The target is a DUF1659 domain-containing protein from Staphylococcus: MSTISQLAVTMSRTLYDKDGKASQVKRHFTNLNTEATPEQLKSFKSIIEQITGERFDKLEVIKTEAIN

The starting antibody Fv, with heavy (H:) and light (L:) chains each numbered sequentially: VH: QVQLVQSGAEVKKPGASVKVSCKAFGYSSNFHAFHWVRQAPGQGLEWVGWILPDLNISRYAQKFQGRVTMTRDTSISTAYMELSRLRSDDTAVYYCARSFYPNLFVFGSWGQGTMVTVSS VL: DIQMTQSPSSVSASVGDRVTIACQASQYDGASLNWYQQRPGKAPQLLIYKASTLQSGVPSRFSGSGSGTDFTLTINSLQPEDFATYYCQQGMDDDATFGGGTKLEIK

Structure prediction before any mutation:
Amino acid sequence: MSTISQLAVTMSRTLYDKDGKASQVKRHFTNLNTEATPEQLKSFKSIIEQITGERFDKLEVIKTEAIN
Amino acid sequence: QVQLVQSGAEVKKPGASVKVSCKAFGYSSNFHAFHWVRQAPGQGLEWVGWILPDLNISRYAQKFQGRVTMTRDTSISTAYMELSRLRSDDTAVYYCARSFYPNLFVFGSWGQGTMVTVSS
Amino acid sequence: DIQMTQSPSSVSASVGDRVTIACQASQYDGASLNWYQQRPGKAPQLLIYKASTLQSGVPSRFSGSGSGTDFTLTINSLQPEDFATYYCQQGMDDDATFGGGTKLEIK
């Protein structure tokens, strides 16, 4: 029997320098409530964008599963 | 100006759970989080976690992961923190605080605190 | 995890004195740091956010400065109501972390 014991998200955006070289800027939020839905996490991303003035290209969800 | 009013003092035995409430009066905003911060007698401040009540998204400090749950009732502008499997070293004053723009970690308004005593 | 080290842990001073309290983060890229005042038996109150911005209603004798990992709170011309414990705090994307506190006592 397994349960989700942790949930985290990474929000990222790509920056380009004047030579066109890409780099990544990331915000990482660990230890979120494990019942968070994809819709709630998309809304959370939008709130972070409003607060910081950023626009993220990607939202990744990371789950840790406890296996008995 | 936002006012935060917390529930009254609690006395609990080890192994029990406690649920503390924090009711907000005044302006409400989608950008603000309710934070919980505790202070053991004679000690410093320790962050427990936050909840974004409109989204029901919460985040817990690693130390409390698995023992704390943060919930809310948006119809009465109230946030809750429940701590389970209490130990004597959970004895502390528990504060709620509310963040404001520009980030989630500027604690602009604080509740009066709720003393939780865990005694064997 | 980010560690916040405050110094000194306590300081004795007289009304009218100038006091400086330091806060050091174990890692930091120059983001903002906040300062709180806590009087005995009371909840903390925000004094300064983003290292140097005074919260509304905070007297101008309080000032904050610093960048990188090193930050200071300065109180000019101490008043009787300034004798309290002061905490620095950081948290952007990570858990909020408070310094250990600095107790400011009347000499």

Every structure and every change in binding described here is a computed prediction, not a measurement.

Does H:Leu55Ile/H:Asn56Thr weaken or strengthen binding to the target? Neither; predicted binding is steady, and the starting sequence remains the parent. These CDR-H2 positions keep their hydrogen bonds to target Gln40 and Asn33, which use the binder's backbone, and isoleucine covers target Ser43, Phe44 and Ile47 as leucine does.

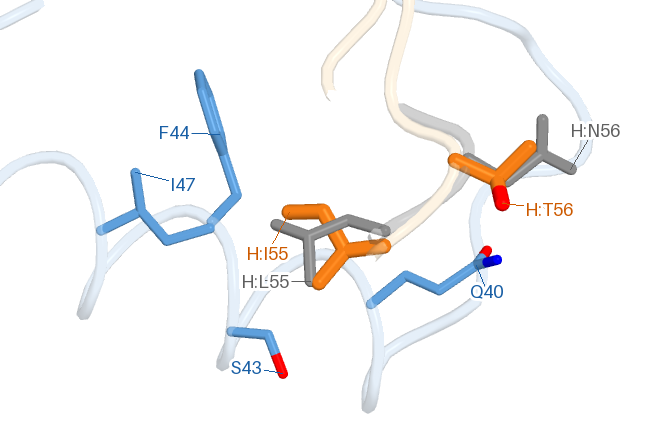
H:Leu55Ile/H:Asn56Thr beside target Gln40, Ser43, Phe44 and Ile47, with old side chains gray, new ones orange and target residues blue. Dashes in these pictures mark polar contacts in a single prediction; the text follows the consensus of the predictions, so the two can differ.

Does H:Leu55Phe/H:Tyr101Thr strengthen or weaken the complex? It weakens the modelled complex. Phenylalanine loses leucine's contact with target Phe44, and threonine in CDR-H3 gives up tyrosine's hold on target Ile51. Either loss of hydrophobic packing could be responsible.

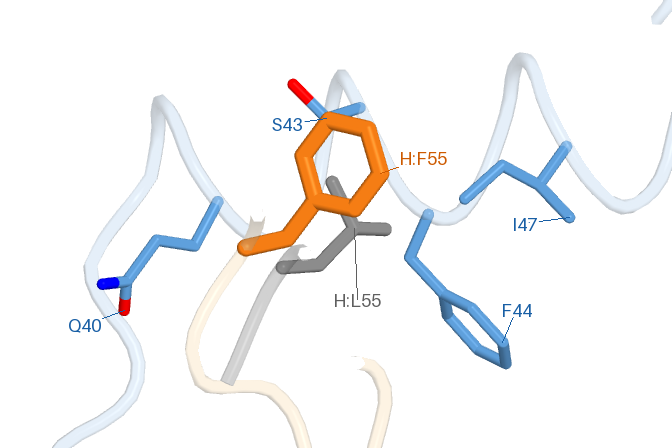
H:Leu55Phe with target Gln40, Ser43, Phe44 and Ile47.

What happens to binding if we go with H:Ser58Ala? Predicted binding improves greatly, and this design becomes the parent sequence. Alanine keeps serine's backbone hydrogen bonds and packing with Asn33 in a target loop, and H:Tyr60 now leans on that asparagine too. Shedding the hydroxyl may let the backbones sit together more comfortably, though the contacts hardly explain so large a gain.

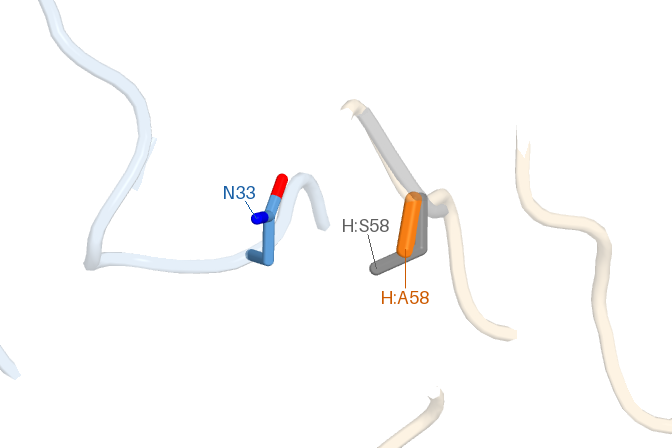
H:Ser58Ala next to target Asn33.

How does H:Ala58Asn/H:Tyr101Asn alter the interaction? The predicted interaction is greatly diminished. The parent holds H:Ala58 against target Asn33 while H:Tyr101 only grazes target Gln50, but this design has no reliable bound arrangement. Crowding at H:58 is plausible, although the swaps are not separated.

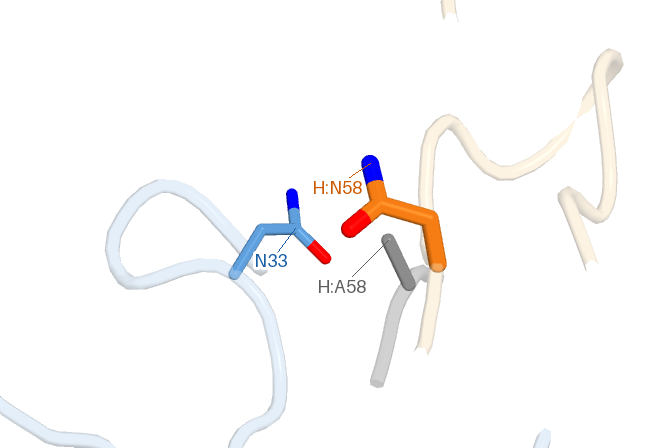
H:Ala58Asn next to target Asn33.

Does H:Ile57Asn/H:Ala58Ser weaken or strengthen binding? It weakens predicted binding sharply. Isoleucine touches target Gln40, Leu41 and Phe44, whereas polar asparagine keeps only Phe44. The grip of H:58 on target Asn33 disappears, and the binder shifts. Serine undoes the earlier gain, and asparagine probably suits the hydrophobic patch poorly.

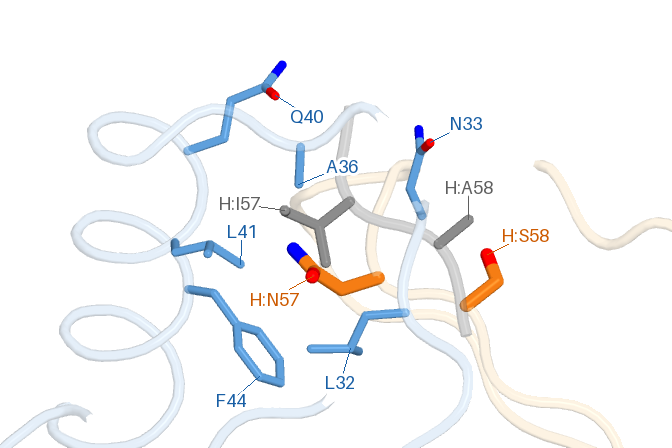
H:Ile57Asn/H:Ala58Ser among target Asn33, Gln40, Leu41 and Phe44.

Does H:Arg59Thr/L:Asp93Met strengthen or weaken the complex? The prediction is a weaker complex. Threonine loses arginine's hydrogen bond to the target Thr30 backbone, and methionine in CDR-L3 forfeits the salt bridge to target Arg27. Its new packing against target Ile48 and Thr52 apparently cannot make up the difference.

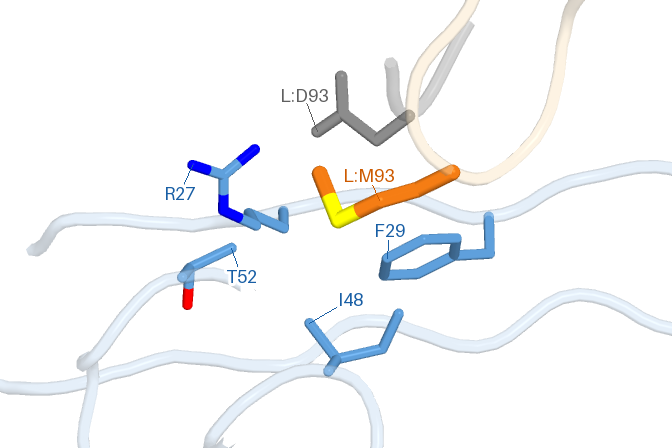
L:Asp93Met with target Arg27, Phe29, Ile48 and Thr52.

What happens if we go with H:Asn56Gly/H:Ile57Val? Computed binding improves, and both swaps join the parent sequence. Glycine keeps the backbone hydrogen bond to target Asn33, while valine stays on target Gln40 and Phe44 but leaves Leu41. With no contact gained, glycine's backbone freedom or valine's smaller size may be easing the loop's fit.

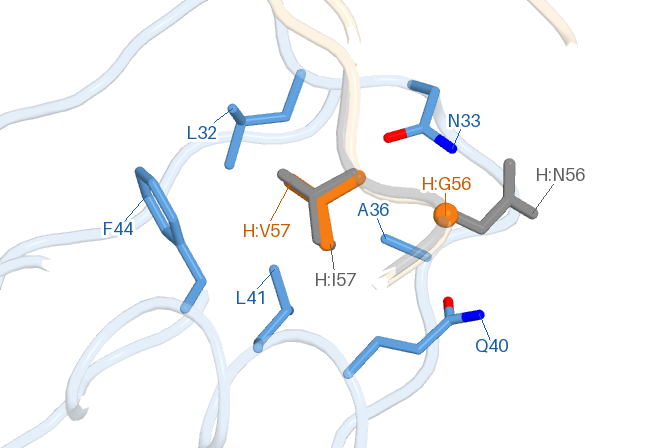
H:Asn56Gly/H:Ile57Val among target Asn33, Gln40, Leu41 and Phe44.

How does H:Leu52Val/L:Asp29Ile alter the interaction? It is greatly diminished in the model. The shorter valine loses leucine's contact with target Phe44. Neither residue at L:29 touches the target steadily, so the contacts cannot explain any part that swap plays.

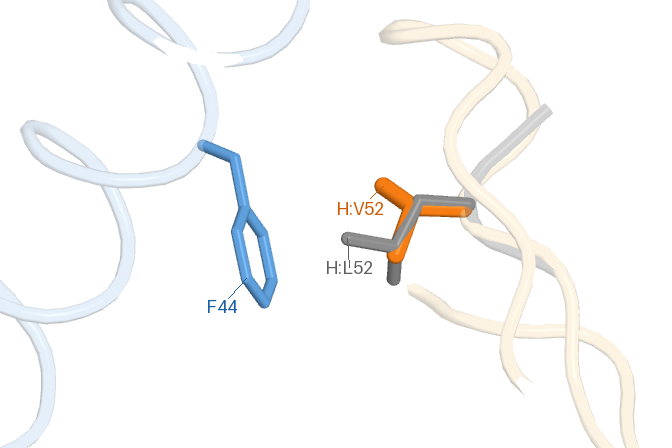
H:Leu52Val beside target Phe44.

Does H:Leu52Val alone weaken or strengthen binding? It weakens predicted binding, though less than the pair does. Contact with target Phe44 vanishes again, and H:Tyr101 comes away from target Gln50 and Ile51. Both side chains are hydrophobic, so leucine's reach seems to be what matters.

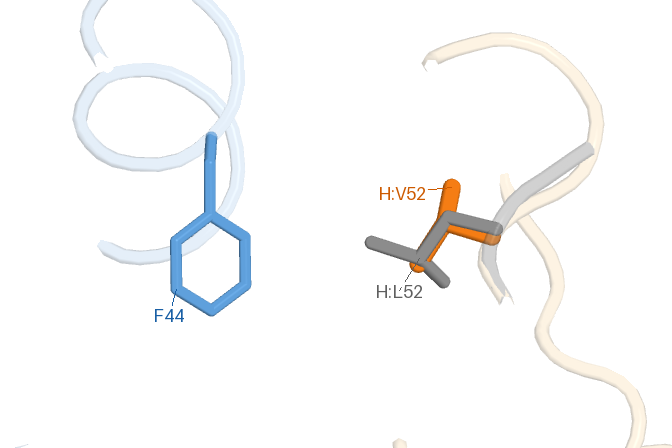
The single swap H:Leu52Val beside target Phe44.

Does H:Gly56Tyr/H:Arg59Ser strengthen or weaken the complex? It weakens the modelled complex severely, leaving no trustworthy placement. In the parent, glycine bonds to target Asn33, and arginine spans target Phe29, Thr30 and Leu32. Serine is probably too short for that job, and tyrosine may strain the loop.

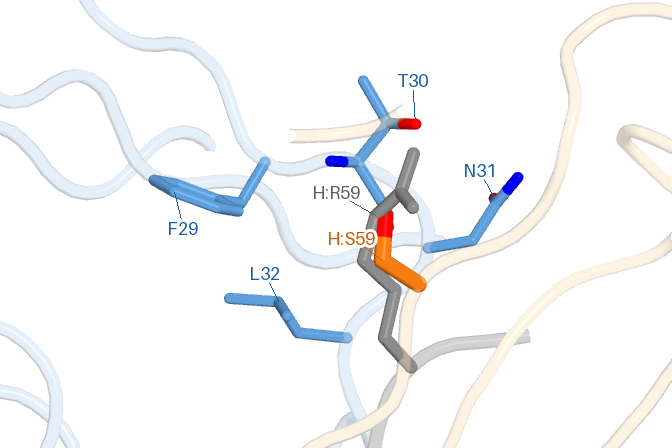
H:Arg59Ser with target Phe29, Thr30, Asn31 and Leu32.

What happens to binding with H:Leu55Ile? Nothing really; the prediction is roughly unchanged, and the parent keeps leucine. Isoleucine preserves the backbone bond to target Gln40 and the packing against Ser43 and Phe44, and adds target Ile47. An extra contact need not mean a better design.

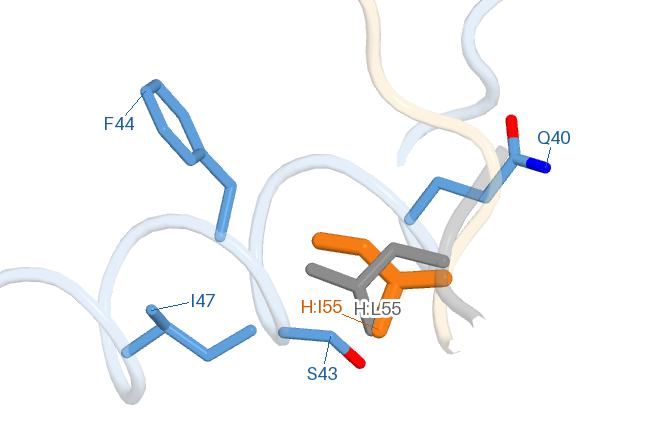
H:Leu55Ile with target Gln40, Ser43, Phe44 and Ile47.

How does H:Arg59Thr by itself alter the interaction? The computed interaction is diminished. Arginine lies against target Phe29 and Leu32 and bonds to the Thr30 backbone, while threonine merely brushes that loop. H:Trp50 also loses target Phe44. The site appears to favor a long side chain with a hydrogen-bonding tip.

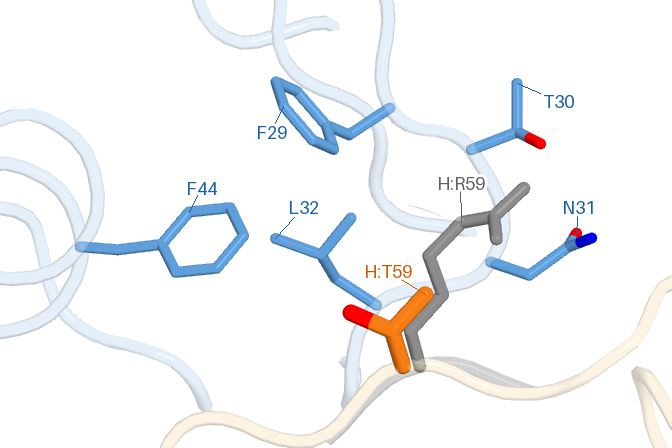
H:Arg59Thr with target Phe29, Thr30, Asn31, Leu32 and Phe44.

Does H:Phe31Lys/H:Leu55Thr weaken or strengthen binding? Binding is predicted to weaken. Lysine in CDR-H1 trades phenylalanine's contact with target Ile47 for Gln50, while threonine keeps leucine's contacts and picks up Ile47. Both swaps bring polar groups to a largely hydrophobic helix face, which may be the cost.

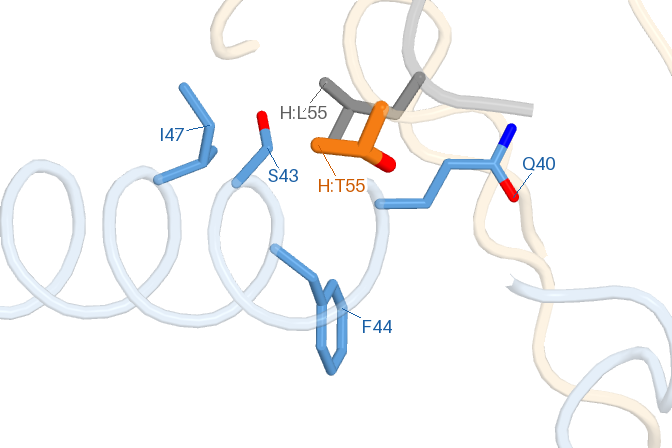
H:Leu55Thr with target Gln40, Ser43, Phe44 and Ile47.

Does H:Arg59Asn/H:Tyr101Asn strengthen or weaken the complex? It weakens the predicted complex. H:Asn59 keeps target Leu32 but loses Phe29 and the bond to Thr30, and H:Asn101 keeps target Ile51 but loses Gln50. Shorter reach at either position could account for it.

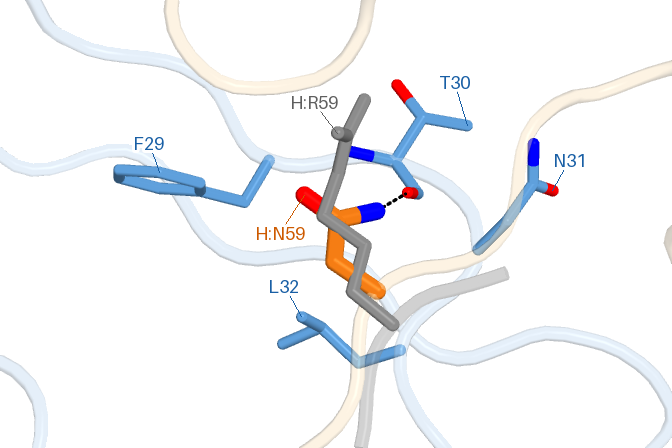
H:Arg59Asn with target Phe29, Thr30, Asn31 and Leu32.

What happens if we go with H:Val57Tyr? Modelled binding gets much weaker, and the binder cannot be placed with confidence. Valine nestles against target Gln40 and Phe44, in a space that also accepts isoleucine but is probably too tight for an aromatic ring.

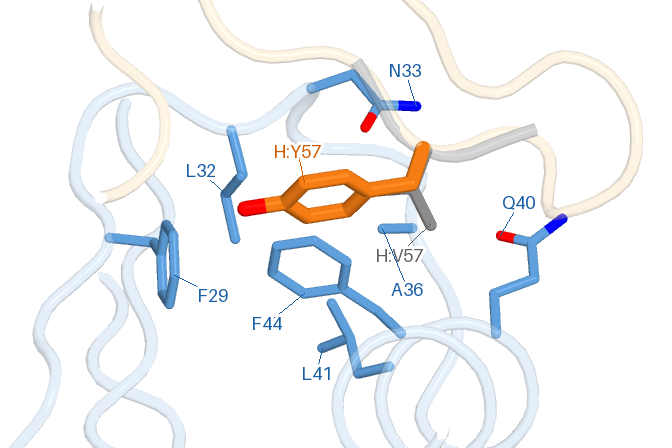
H:Val57Tyr laid onto the parent's pose, among target Leu32, Ala36, Gln40, Leu41 and Phe44.

How does H:Phe31Ile alter the interaction? It leaves the predicted interaction about the same, so phenylalanine stays. Isoleucine rests on target Ile47 just as the ring does, suggesting that a hydrophobic side chain here need not be aromatic.

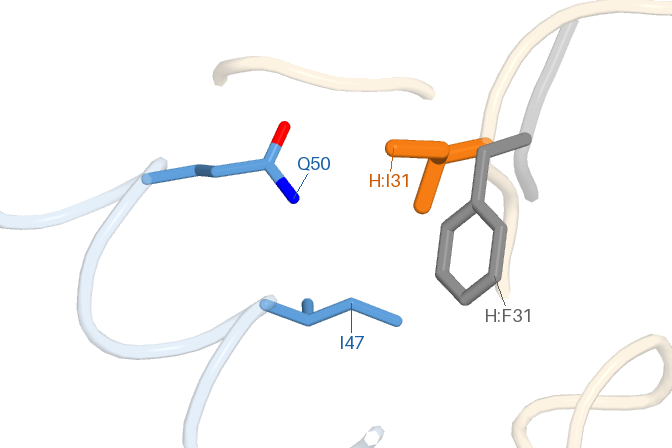
H:Phe31Ile beside target Ile47 and Gln50.

Does H:Ala58Gln/H:Tyr101Lys weaken or strengthen binding? It weakens computed binding drastically. The parent sets alanine against target Asn33 and tyrosine against target Gln50 and Ile51, but no dependable complex emerges for this design. Bulk at H:58 is again a suspect, although lysine's charge near Ile51 could contribute.

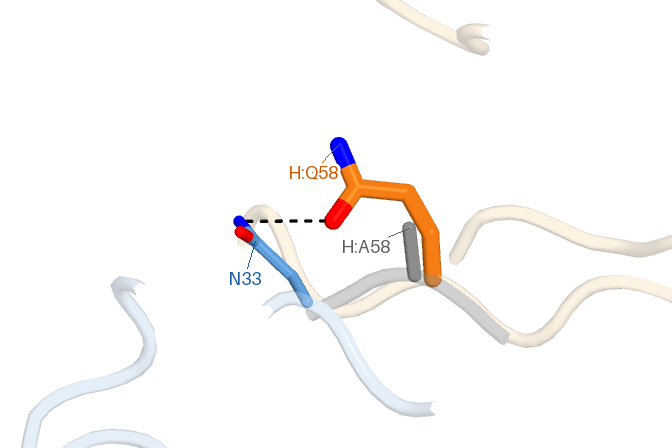
H:Ala58Gln next to target Asn33.

Does H:Leu52Val/H:Val57Ile strengthen or weaken the complex? The model weakens it greatly. Isoleucine regains target Leu41, but H:Val52 again falls short of target Phe44. The drop exceeds that of H:Leu52Val alone, hinting that valine fits H:57 better in this setting, for reasons the contacts do not show.

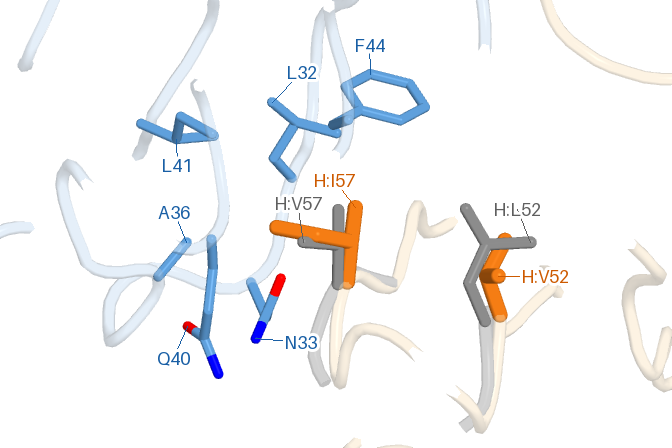
H:Leu52Val/H:Val57Ile among target Gln40, Leu41 and Phe44.

The best design overall carries H:Asn56Gly/H:Ile57Val/H:Ser58Ala, has a confidently modelled interface, and is predicted to bind far better than the start: VH: QVQLVQSGAEVKKPGASVKVSCKAFGYSSNFHAFHWVRQAPGQGLEWVGWILPDLGVARYAQKFQGRVTMTRDTSISTAYMELSRLRSDDTAVYYCARSFYPNLFVFGSWGQGTMVTVSS VL: DIQMTQSPSSVSASVGDRVTIACQASQYDGASLNWYQQRPGKAPQLLIYKASTLQSGVPSRFSGSGSGTDFTLTINSLQPEDFATYYCQQGMDDDATFGGGTKLEIK

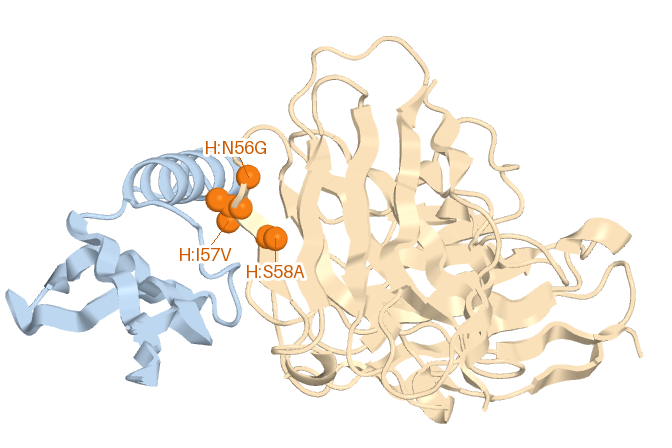
The whole final complex, with the target pale blue, the binder pale orange and side chains that differ from the start as orange spheres.

So what does this target want from a binder? The predictions favor a CDR-H2 whose backbone lies close against target Asn33, with the adjoining framework residues H:Tyr60, H:Gln62 and H:Gln65 meeting target Asn31. Alanine at H:58 is the only gain traced to a single swap. Glycine at H:56 and valine at H:57 help as a pair.

Along the target helix, the predictions favor hydrophobic side chains of suitable length: H:Trp50, H:Leu52 and H:Val57 around Phe44, leucine or isoleucine at H:55, and phenylalanine or isoleucine at H:31 against target Ile47. They also favor arginine at H:59, reaching target Phe29, Thr30 and Leu32. H:Tyr101 on target Ile51 and the salt bridge from L:Asp93 to target Arg27 look worth keeping, though neither is changed alone.

The predictions argue most directly against shortening H:52 or H:59 and against tyrosine at H:57. On the less certain evidence of paired swaps, they also discourage larger side chains at H:58 and polar ones at H:31, H:55 and H:57.